Student: The target is an F-box associated domain-containing protein from Pooideae.

Target sequence: MPAPFTKAEKIKSYALHPDGHTIFVSSYTSEVIAGTFSFDTKNCEWRRHGDWMLPFELEGYFDAELDAWVGLHLDGYICSCQVPSLSSSSSTLQQPKWKIAKDHKMWNPWYQLARGRGPTLTYMVNSRFFLVDCLAADGLEFQDAFGDSCGCVLNMTTFRLSYDREGNLKIKDRNTTSCRVSKQLSTFSPVAFWM

Starting binder: GFIFIFDDDTEFYFFGDDDEEVIELVKEYFERFKKLGELLKQIAKNLGDEEKEIFFDSFSGVIPNPQFKQQLEKIKKEFKKEKEKK

Co-folded model of the target and the binder:
Amino acid sequence: MPAPFTKAEKIKSYALHPDGHTIFVSSYTSEVIAGTFSFDTKNCEWRRHGDWMLPFELEGYFDAELDAWVGLHLDGYICSCQVPSLSSSSSTLQQPKWKIAKDHKMWNPWYQLARGRGPTLTYMVNSRFFLVDCLAADGLEFQDAFGDSCGCVLNMTTFRLSYDREGNLKIKDRNTTSCRVSKQLSTFSPVAFWM
Amino acid sequence: GFIFIFDDDTEFYFFGDDDEEVIELVKEYFERFKKLGELLKQIAKNLGDEEKEIFFDSFSGVIPNPQFKQQLEKIKKEFKKEKEKK
């Protein structure tokens, strides 16, 4: 199968498959969903899996305890996505089942609209994650936070994920630390890792 | 642990405590990005010259960390050098 990338297509998200040699990529055009593809570095082959998109933006992180990819859903929630089996080399896959952790909205998508960038999610280990987001200072509205003299509040939230007995994705052990920074909200797009 | 935060201007904000567990988490974190870099090289080997440019530009747009964007640019330059040898 030929490579899926053209000038009209943009990558929405990607995830490393737990097999250690396959990357999944979801792409779209300016008008339509282009689909989800994988590249197997052992066979050096592209596969098209369907017209569906991975449910998260940017990178999805595999977590062995959840047996799922974890990422940011554009509506402000953490999501988990079932990892496809690659046992059939030529079959079109059904869209993987996926869930959002409805118990907590973790970030406000309106800040992404205003800044052009959303929060960042980083995987730690053992179903532990942290989320970095930038909010308007002192609870101000976006229009009040846009100015050289304002600034933003940097929120750093650590949390764990688990499935309950009913299979619902839940946020556990959530802890948020905040710090005011002098950067303008519209120009501050933090990316973080835990060390 | 420590949290290192980068912005678009490559500034650092540092938060947290130090311990042995944090060092192992950081090693795992960087191993995942090293693995991603290896996979991106293999993908690029399977792309034509025009497709390589689109691929690297598109992936740069979804990789938020500026240090890892710099790594992607290094990989892109490696393939340009190979092309010029031909």

Tutor: All structures and binding effects here are computed predictions, not measurements.

Student: What does L40->E do to the binder?

Tutor: Predicted binding is weaker, so the edit is dropped. L40 only grazes target I23, and the mutant has no reliable placement. A charge may be unwelcome beside that hydrophobic side chain.

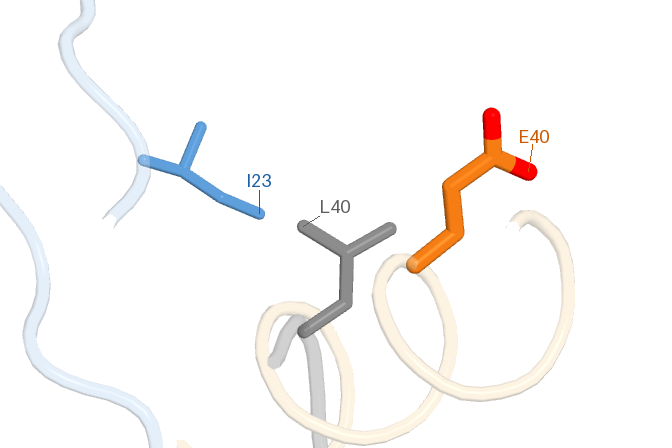
L40->E near target I23, with the old side chain gray, the new one orange and target residues blue. The close-ups each come from a single predicted structure, whose polar contacts are dashed; the text counts only contacts that most of the models share.

Student: And D7->E?

Tutor: It is predicted to be tolerated, with no gain, so D7 stays. In the binder's first strand, D7 forms a salt bridge with target K183 and lies against F188. Glutamate keeps the charge, but the mutant's position is too uncertain to tell whether the bridge survives.

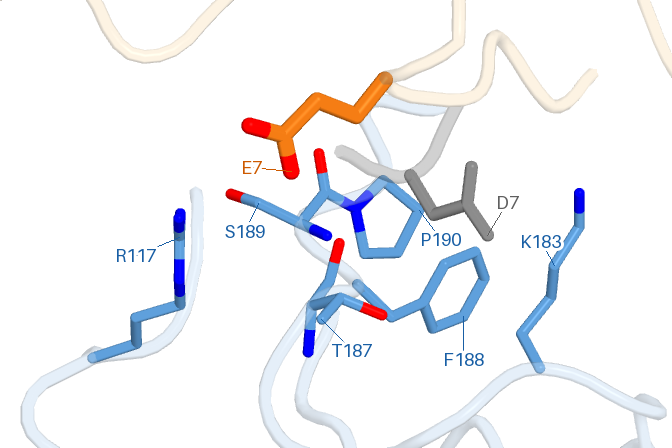
D7->E with target R117, K183 and F188.

Student: What about P64->R?

Tutor: The modelled interface improves, making this the best design so far. In a binder loop, P64 touches target T120 and hydrogen-bonds through its backbone to R117. Arginine keeps the T120 contact, reaches target L58 and bonds instead to the G118 backbone. Its long, polar-tipped side chain probably helps by providing both packing and hydrogen bonding.

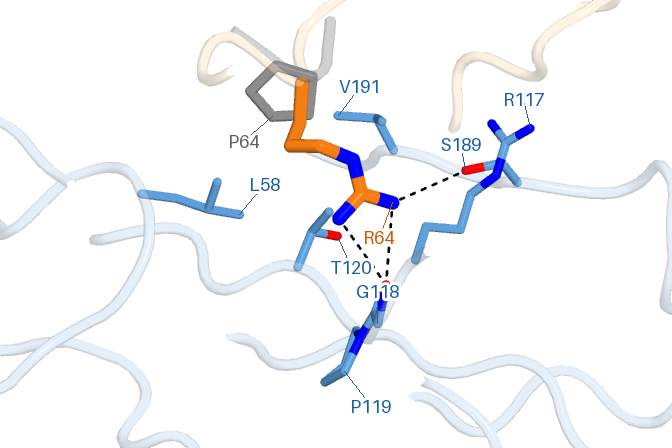
P64->R with target L58, R117, G118 and T120.

Student: How does E21->Q fare?

Tutor: Predicted binding is essentially unchanged, and E21 stays. Neither residue makes a lasting target contact from this spot in the first helix, which may be why the charge matters little.

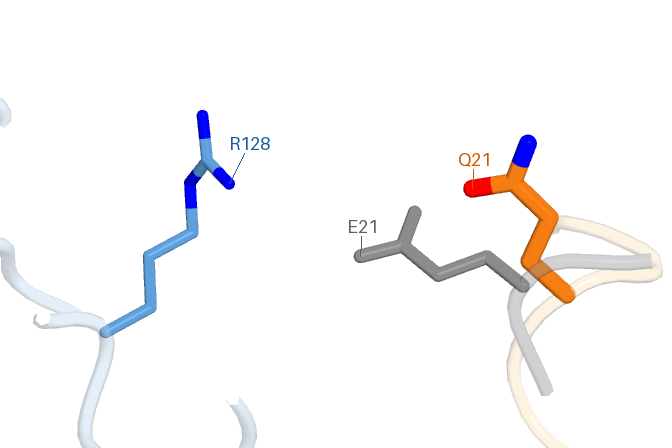
E21->Q near target R128.

Student: Suppose D7->H comes with I43->H?

Tutor: That mutant is predicted to bind far worse and is discarded. In the best design so far, D7 pairs with target R117, while I43 rests against target I23, F39 and W46. Histidines remove the negative charge and put a polar ring beside a hydrophobic patch. Either could hurt, and no dependable pose emerges.

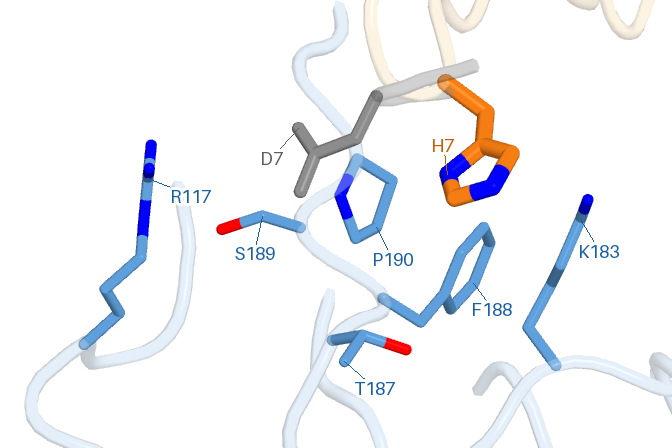
D7->H with target R117, K183 and S189.

Student: What happens with F4->L and F55->L?

Tutor: The modelled interface deteriorates, so both phenylalanines stay. Binder F4 contacts target L154, M156 and A192, and binder F55, in the second helix, meets target F5. Smaller leucines might fill these spaces less well, though their placement is unresolved.

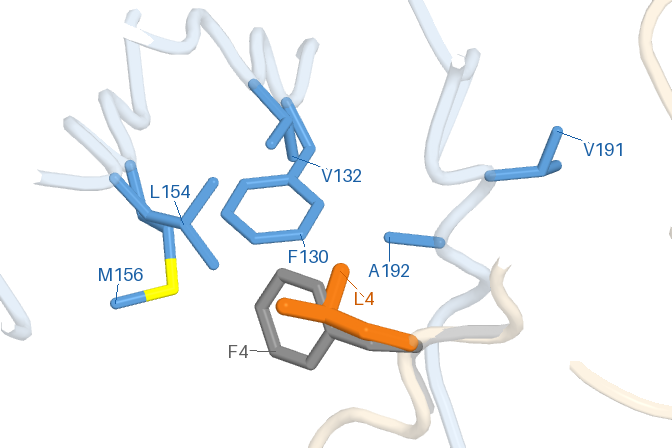
F4->L with target L154, M156 and A192.

Student: How about Y29->R, Q42->E, F59->Y and R64->K?

Tutor: Together they are predicted to diminish binding sharply, and none is kept. Y29 lies against target T122 and F193, Q42 against T41, and F59 against I11, Y14 and V25. The edits add charges or a hydroxyl at these contacts and replace the arginine that bonds to target G118. With no trustworthy pose, the cause stays open.

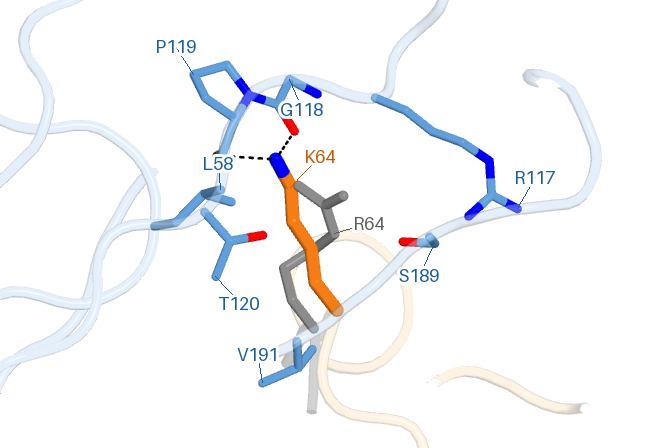
R64->K with target L58, G118 and T120.

Student: And V62->L with R64->Y?

Tutor: Predicted binding is weaker, so the pair is dropped. V62 nestles among target I11, Y14 and L58, where leucine may crowd, and tyrosine may not reproduce arginine's bond to G118. Both ideas are guesses, since the mutant cannot be placed reliably.

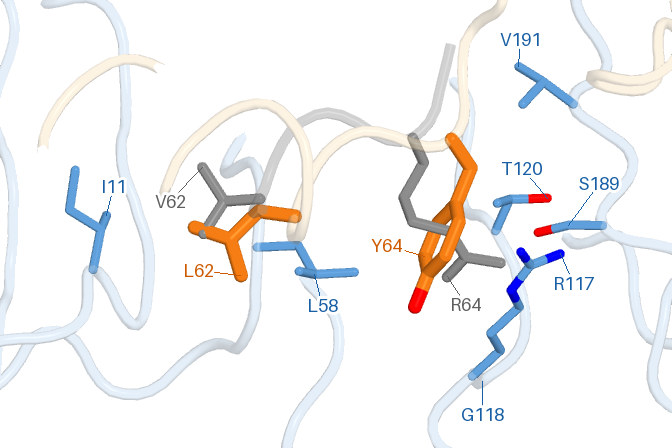
R64->Y and V62->L with target I11, L58, G118 and T120.

Student: What do D7->I and V62->W give?

Tutor: They are predicted to be very damaging and are set aside. Isoleucine cannot form D7's salt bridge with target R117, and tryptophan may be too big for valine's place beside target I11, Y14 and L58. The binding geometry is uncertain, and neither edit can be singled out.

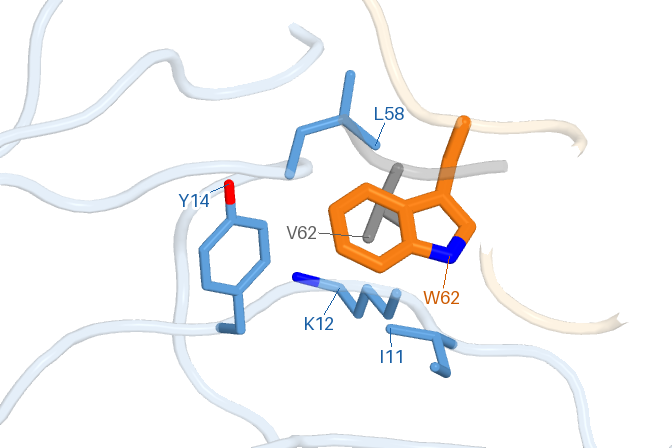
V62->W with target I11, K12, Y14 and L58.

Student: What about D7->T alone?

Tutor: The modelled interface holds about level, and D7 remains. Threonine gives up the bridge to target R117 but hydrogen-bonds to the S189 backbone and touches V191. A negative charge therefore seems dispensable here, at least when other contacts replace it.

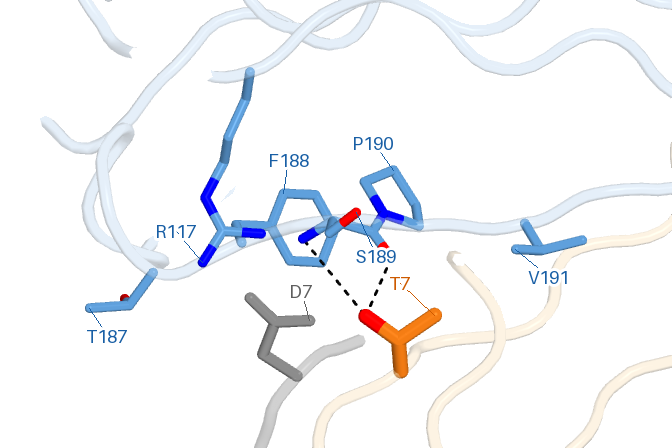
D7->T with target R117, S189 and V191.

Student: How do Y29->Q, L39->I, I43->G and I54->N fare together?

Tutor: They are predicted to boost binding greatly, and all four enter the best design so far. Q29 only brushes target T122 and F193, where tyrosine packed. I39 keeps target H21, I23 and T41 but loses L16. G43 trades side-chain packing for a backbone hydrogen bond to target W46, and binder L47 gains contacts with target P4 and W46. Where I54 only packed, N54 bonds to the backbone of target F5, T6 and E9. A closer fit and new hydrogen bonds plausibly help, but no single edit can take the credit.

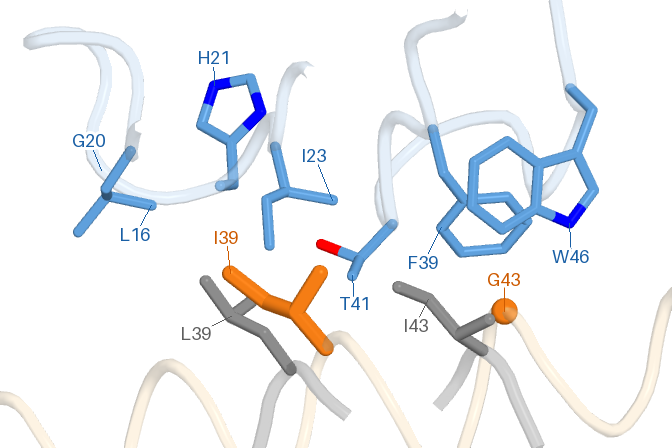
L39->I and I43->G with target H21, I23, T41 and W46.

Student: What follows from E51->W and R64->H?

Tutor: This mutant is predicted to bind worse and is not kept. W51 adds target T6 to glutamate's contacts with A3 and F5, but binder N54 loses its bonds to target F5 and E9. H64 retains target L58 and loses T120. The bulky tryptophan may disturb its neighbor, or histidine may be too short.

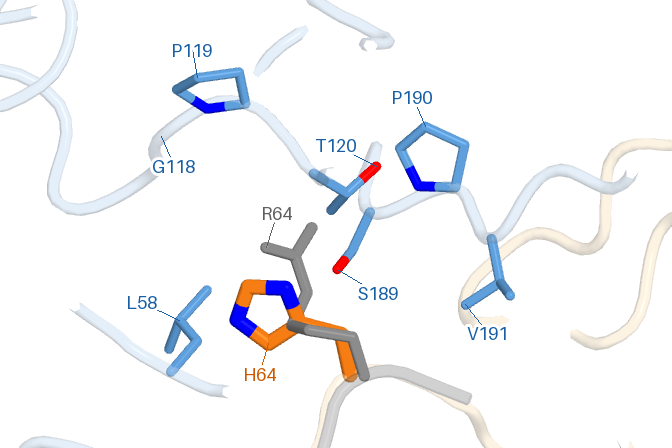
R64->H with target L58, G118 and T120.

Student: What does D7->E do in this background?

Tutor: Predicted binding hardly shifts, so it is not adopted. E7 rests on target S189 in place of the salt bridge to R117, again suggesting that this bridge is optional.

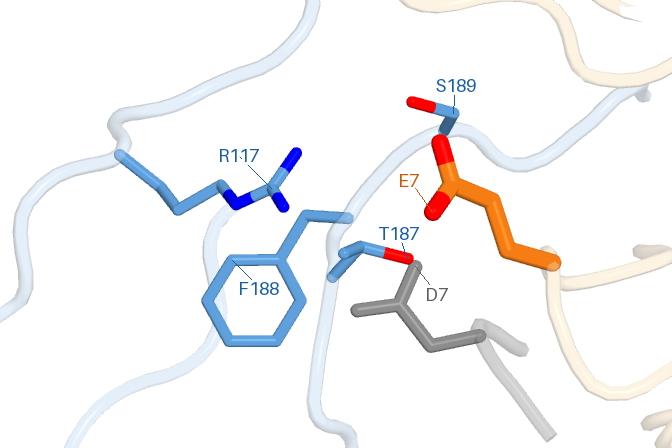
D7->E with target R117 and S189.

Student: And F4->L with V62->M?

Tutor: The pair is predicted to be tolerated, without displacing the best design so far. L4 loses phenylalanine's packing on target F130, V132 and M156 and merely skims V191 and A192. Flexible M62 keeps target I11, Y14 and L58 but loses K12. Binder R64 also loses packing, while binder E21 gains a salt bridge to target R128, perhaps compensating.

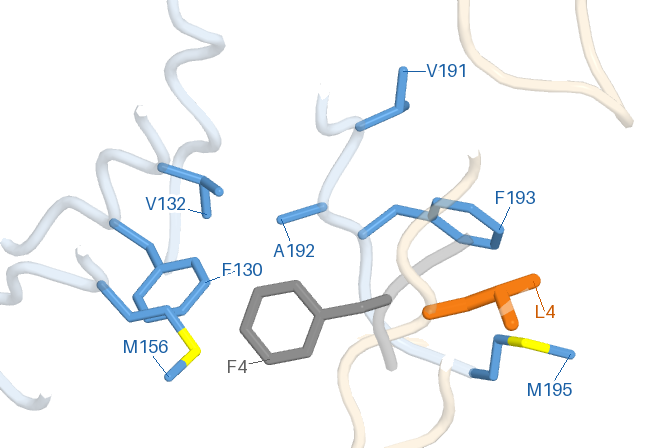
F4->L with target F130, V132, M156, V191 and A192.

Student: What about L25->F and N46->A?

Tutor: The modelled interface is about as good as before, and neither is carried forward. Binder position 25 swaps target M124 and V125 for F193, W194 and M195, apparently exchanging one hydrophobic contact for another. A46 touches target F39 just as asparagine does.

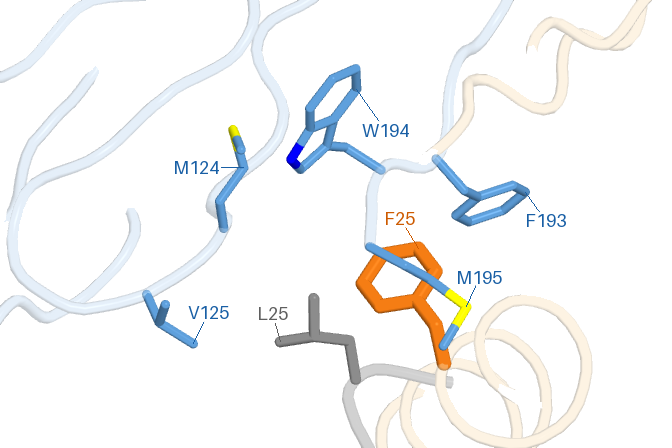
L25->F with target M124, V125, F193, W194 and M195.

Student: How does F2->M with E24->R turn out?

Tutor: It is predicted to be advantageous and becomes the best design so far. F2 packs against target F130, whereas M2 makes a backbone-to-backbone hydrogen bond with M195. Binder I3 takes over target F130, and binder F4 shifts to F193. R24 only grazes target V125, where E24 had no steady contact. The strand may sit better against the target's end, but the two edits' shares are unknown.

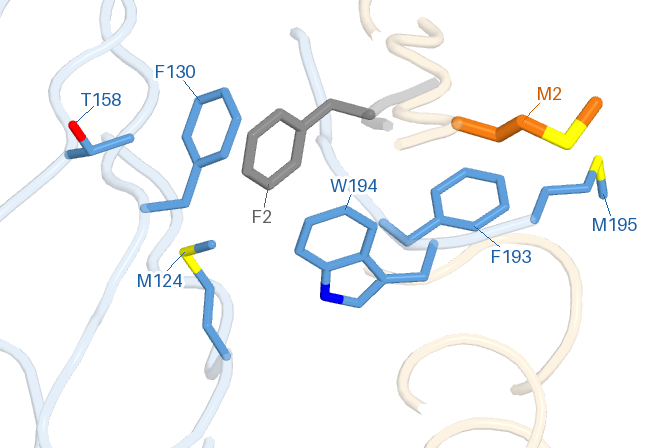
F2->M with target F130, F193, W194 and M195.

Student: And R32->Q?

Tutor: Predicted binding is weaker, so arginine stays. From the first helix, R32 forms a salt bridge with target E59 and lies against Y61. Shorter, neutral glutamine loses both and scarcely reaches target L16, while binder Q29 loses its bond to the target W194 backbone. Charge and reach probably both count.

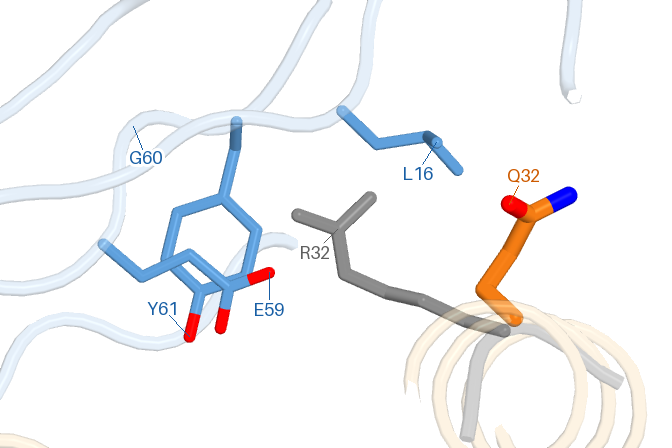
R32->Q with target L16, E59 and Y61.

Student: What do L36->W, I39->Y, G43->H and L47->V do?

Tutor: The modelled interface deteriorates severely, and they are discarded. L36 and I39 flank target I23, G43 bonds to W46, and L47 covers P4, F5 and W46. Three larger side chains could crowd this face while valine shortens a contact, but no credible pose is available to confirm that.

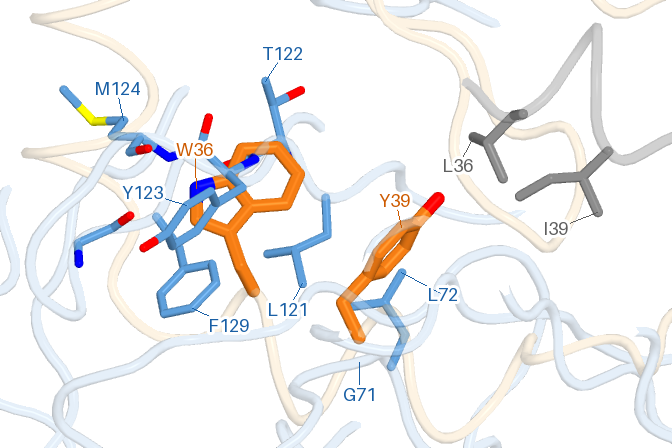
I39->Y and L36->W overlaid on the earlier design's pose, with target L121, T122, Y123 and M124.

Student: Which design is best overall?

Tutor: The one carrying F2->M, E24->R, Y29->Q, L39->I, I43->G, I54->N and P64->R. Its predicted binding is far stronger than the starting design's, and its interface is modelled with confidence.

Final binder: GMIFIFDDDTEFYFFGDDDEEVIRLVKEQFERFKKLGEILKQGAKNLGDEEKENFFDSFSGVIRNPQFKQQLEKIKKEFKKEKEKK

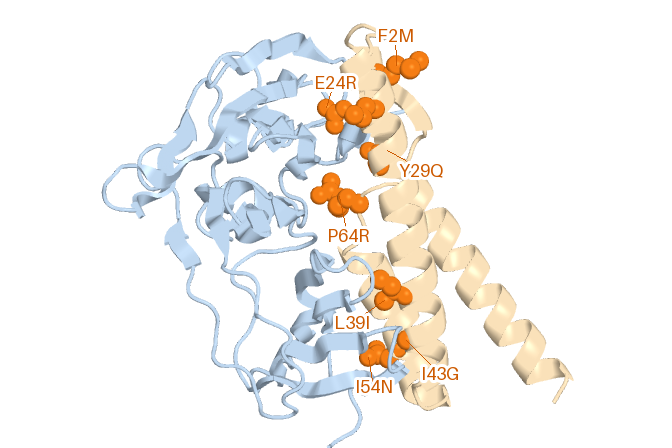
The final complex, with the target pale blue, the binder pale orange and side chains that differ from the start as orange spheres.

Student: So what does this target want from a binder?

Tutor: The predictions favor a strand whose backbone pairs with target V191, F193 and M195 through binder positions 6, 4 and 2, with hydrophobic I3 and I5 alongside. They favor modest aliphatic side chains at binder 36 and 39 against target I23, with leucine at 47 and phenylalanines at 55 and 59 covering target F5, I11, Y14 and W46. Glycine at 43 and asparagine at 54 supply hydrogen bonds, though their support comes from a combined change.

The clearest individual preferences are arginine at binder 32, pairing with target E59, and arginine at 64, reaching target L58, G118 and T120. Binder 7 accepts aspartate, glutamate or threonine, and 21 accepts glutamate or glutamine. The predictions argue against glutamate at 40 and glutamine at 32 and, more tentatively because the edits come in groups, against bulky rings at 36, 39, 43 and 62.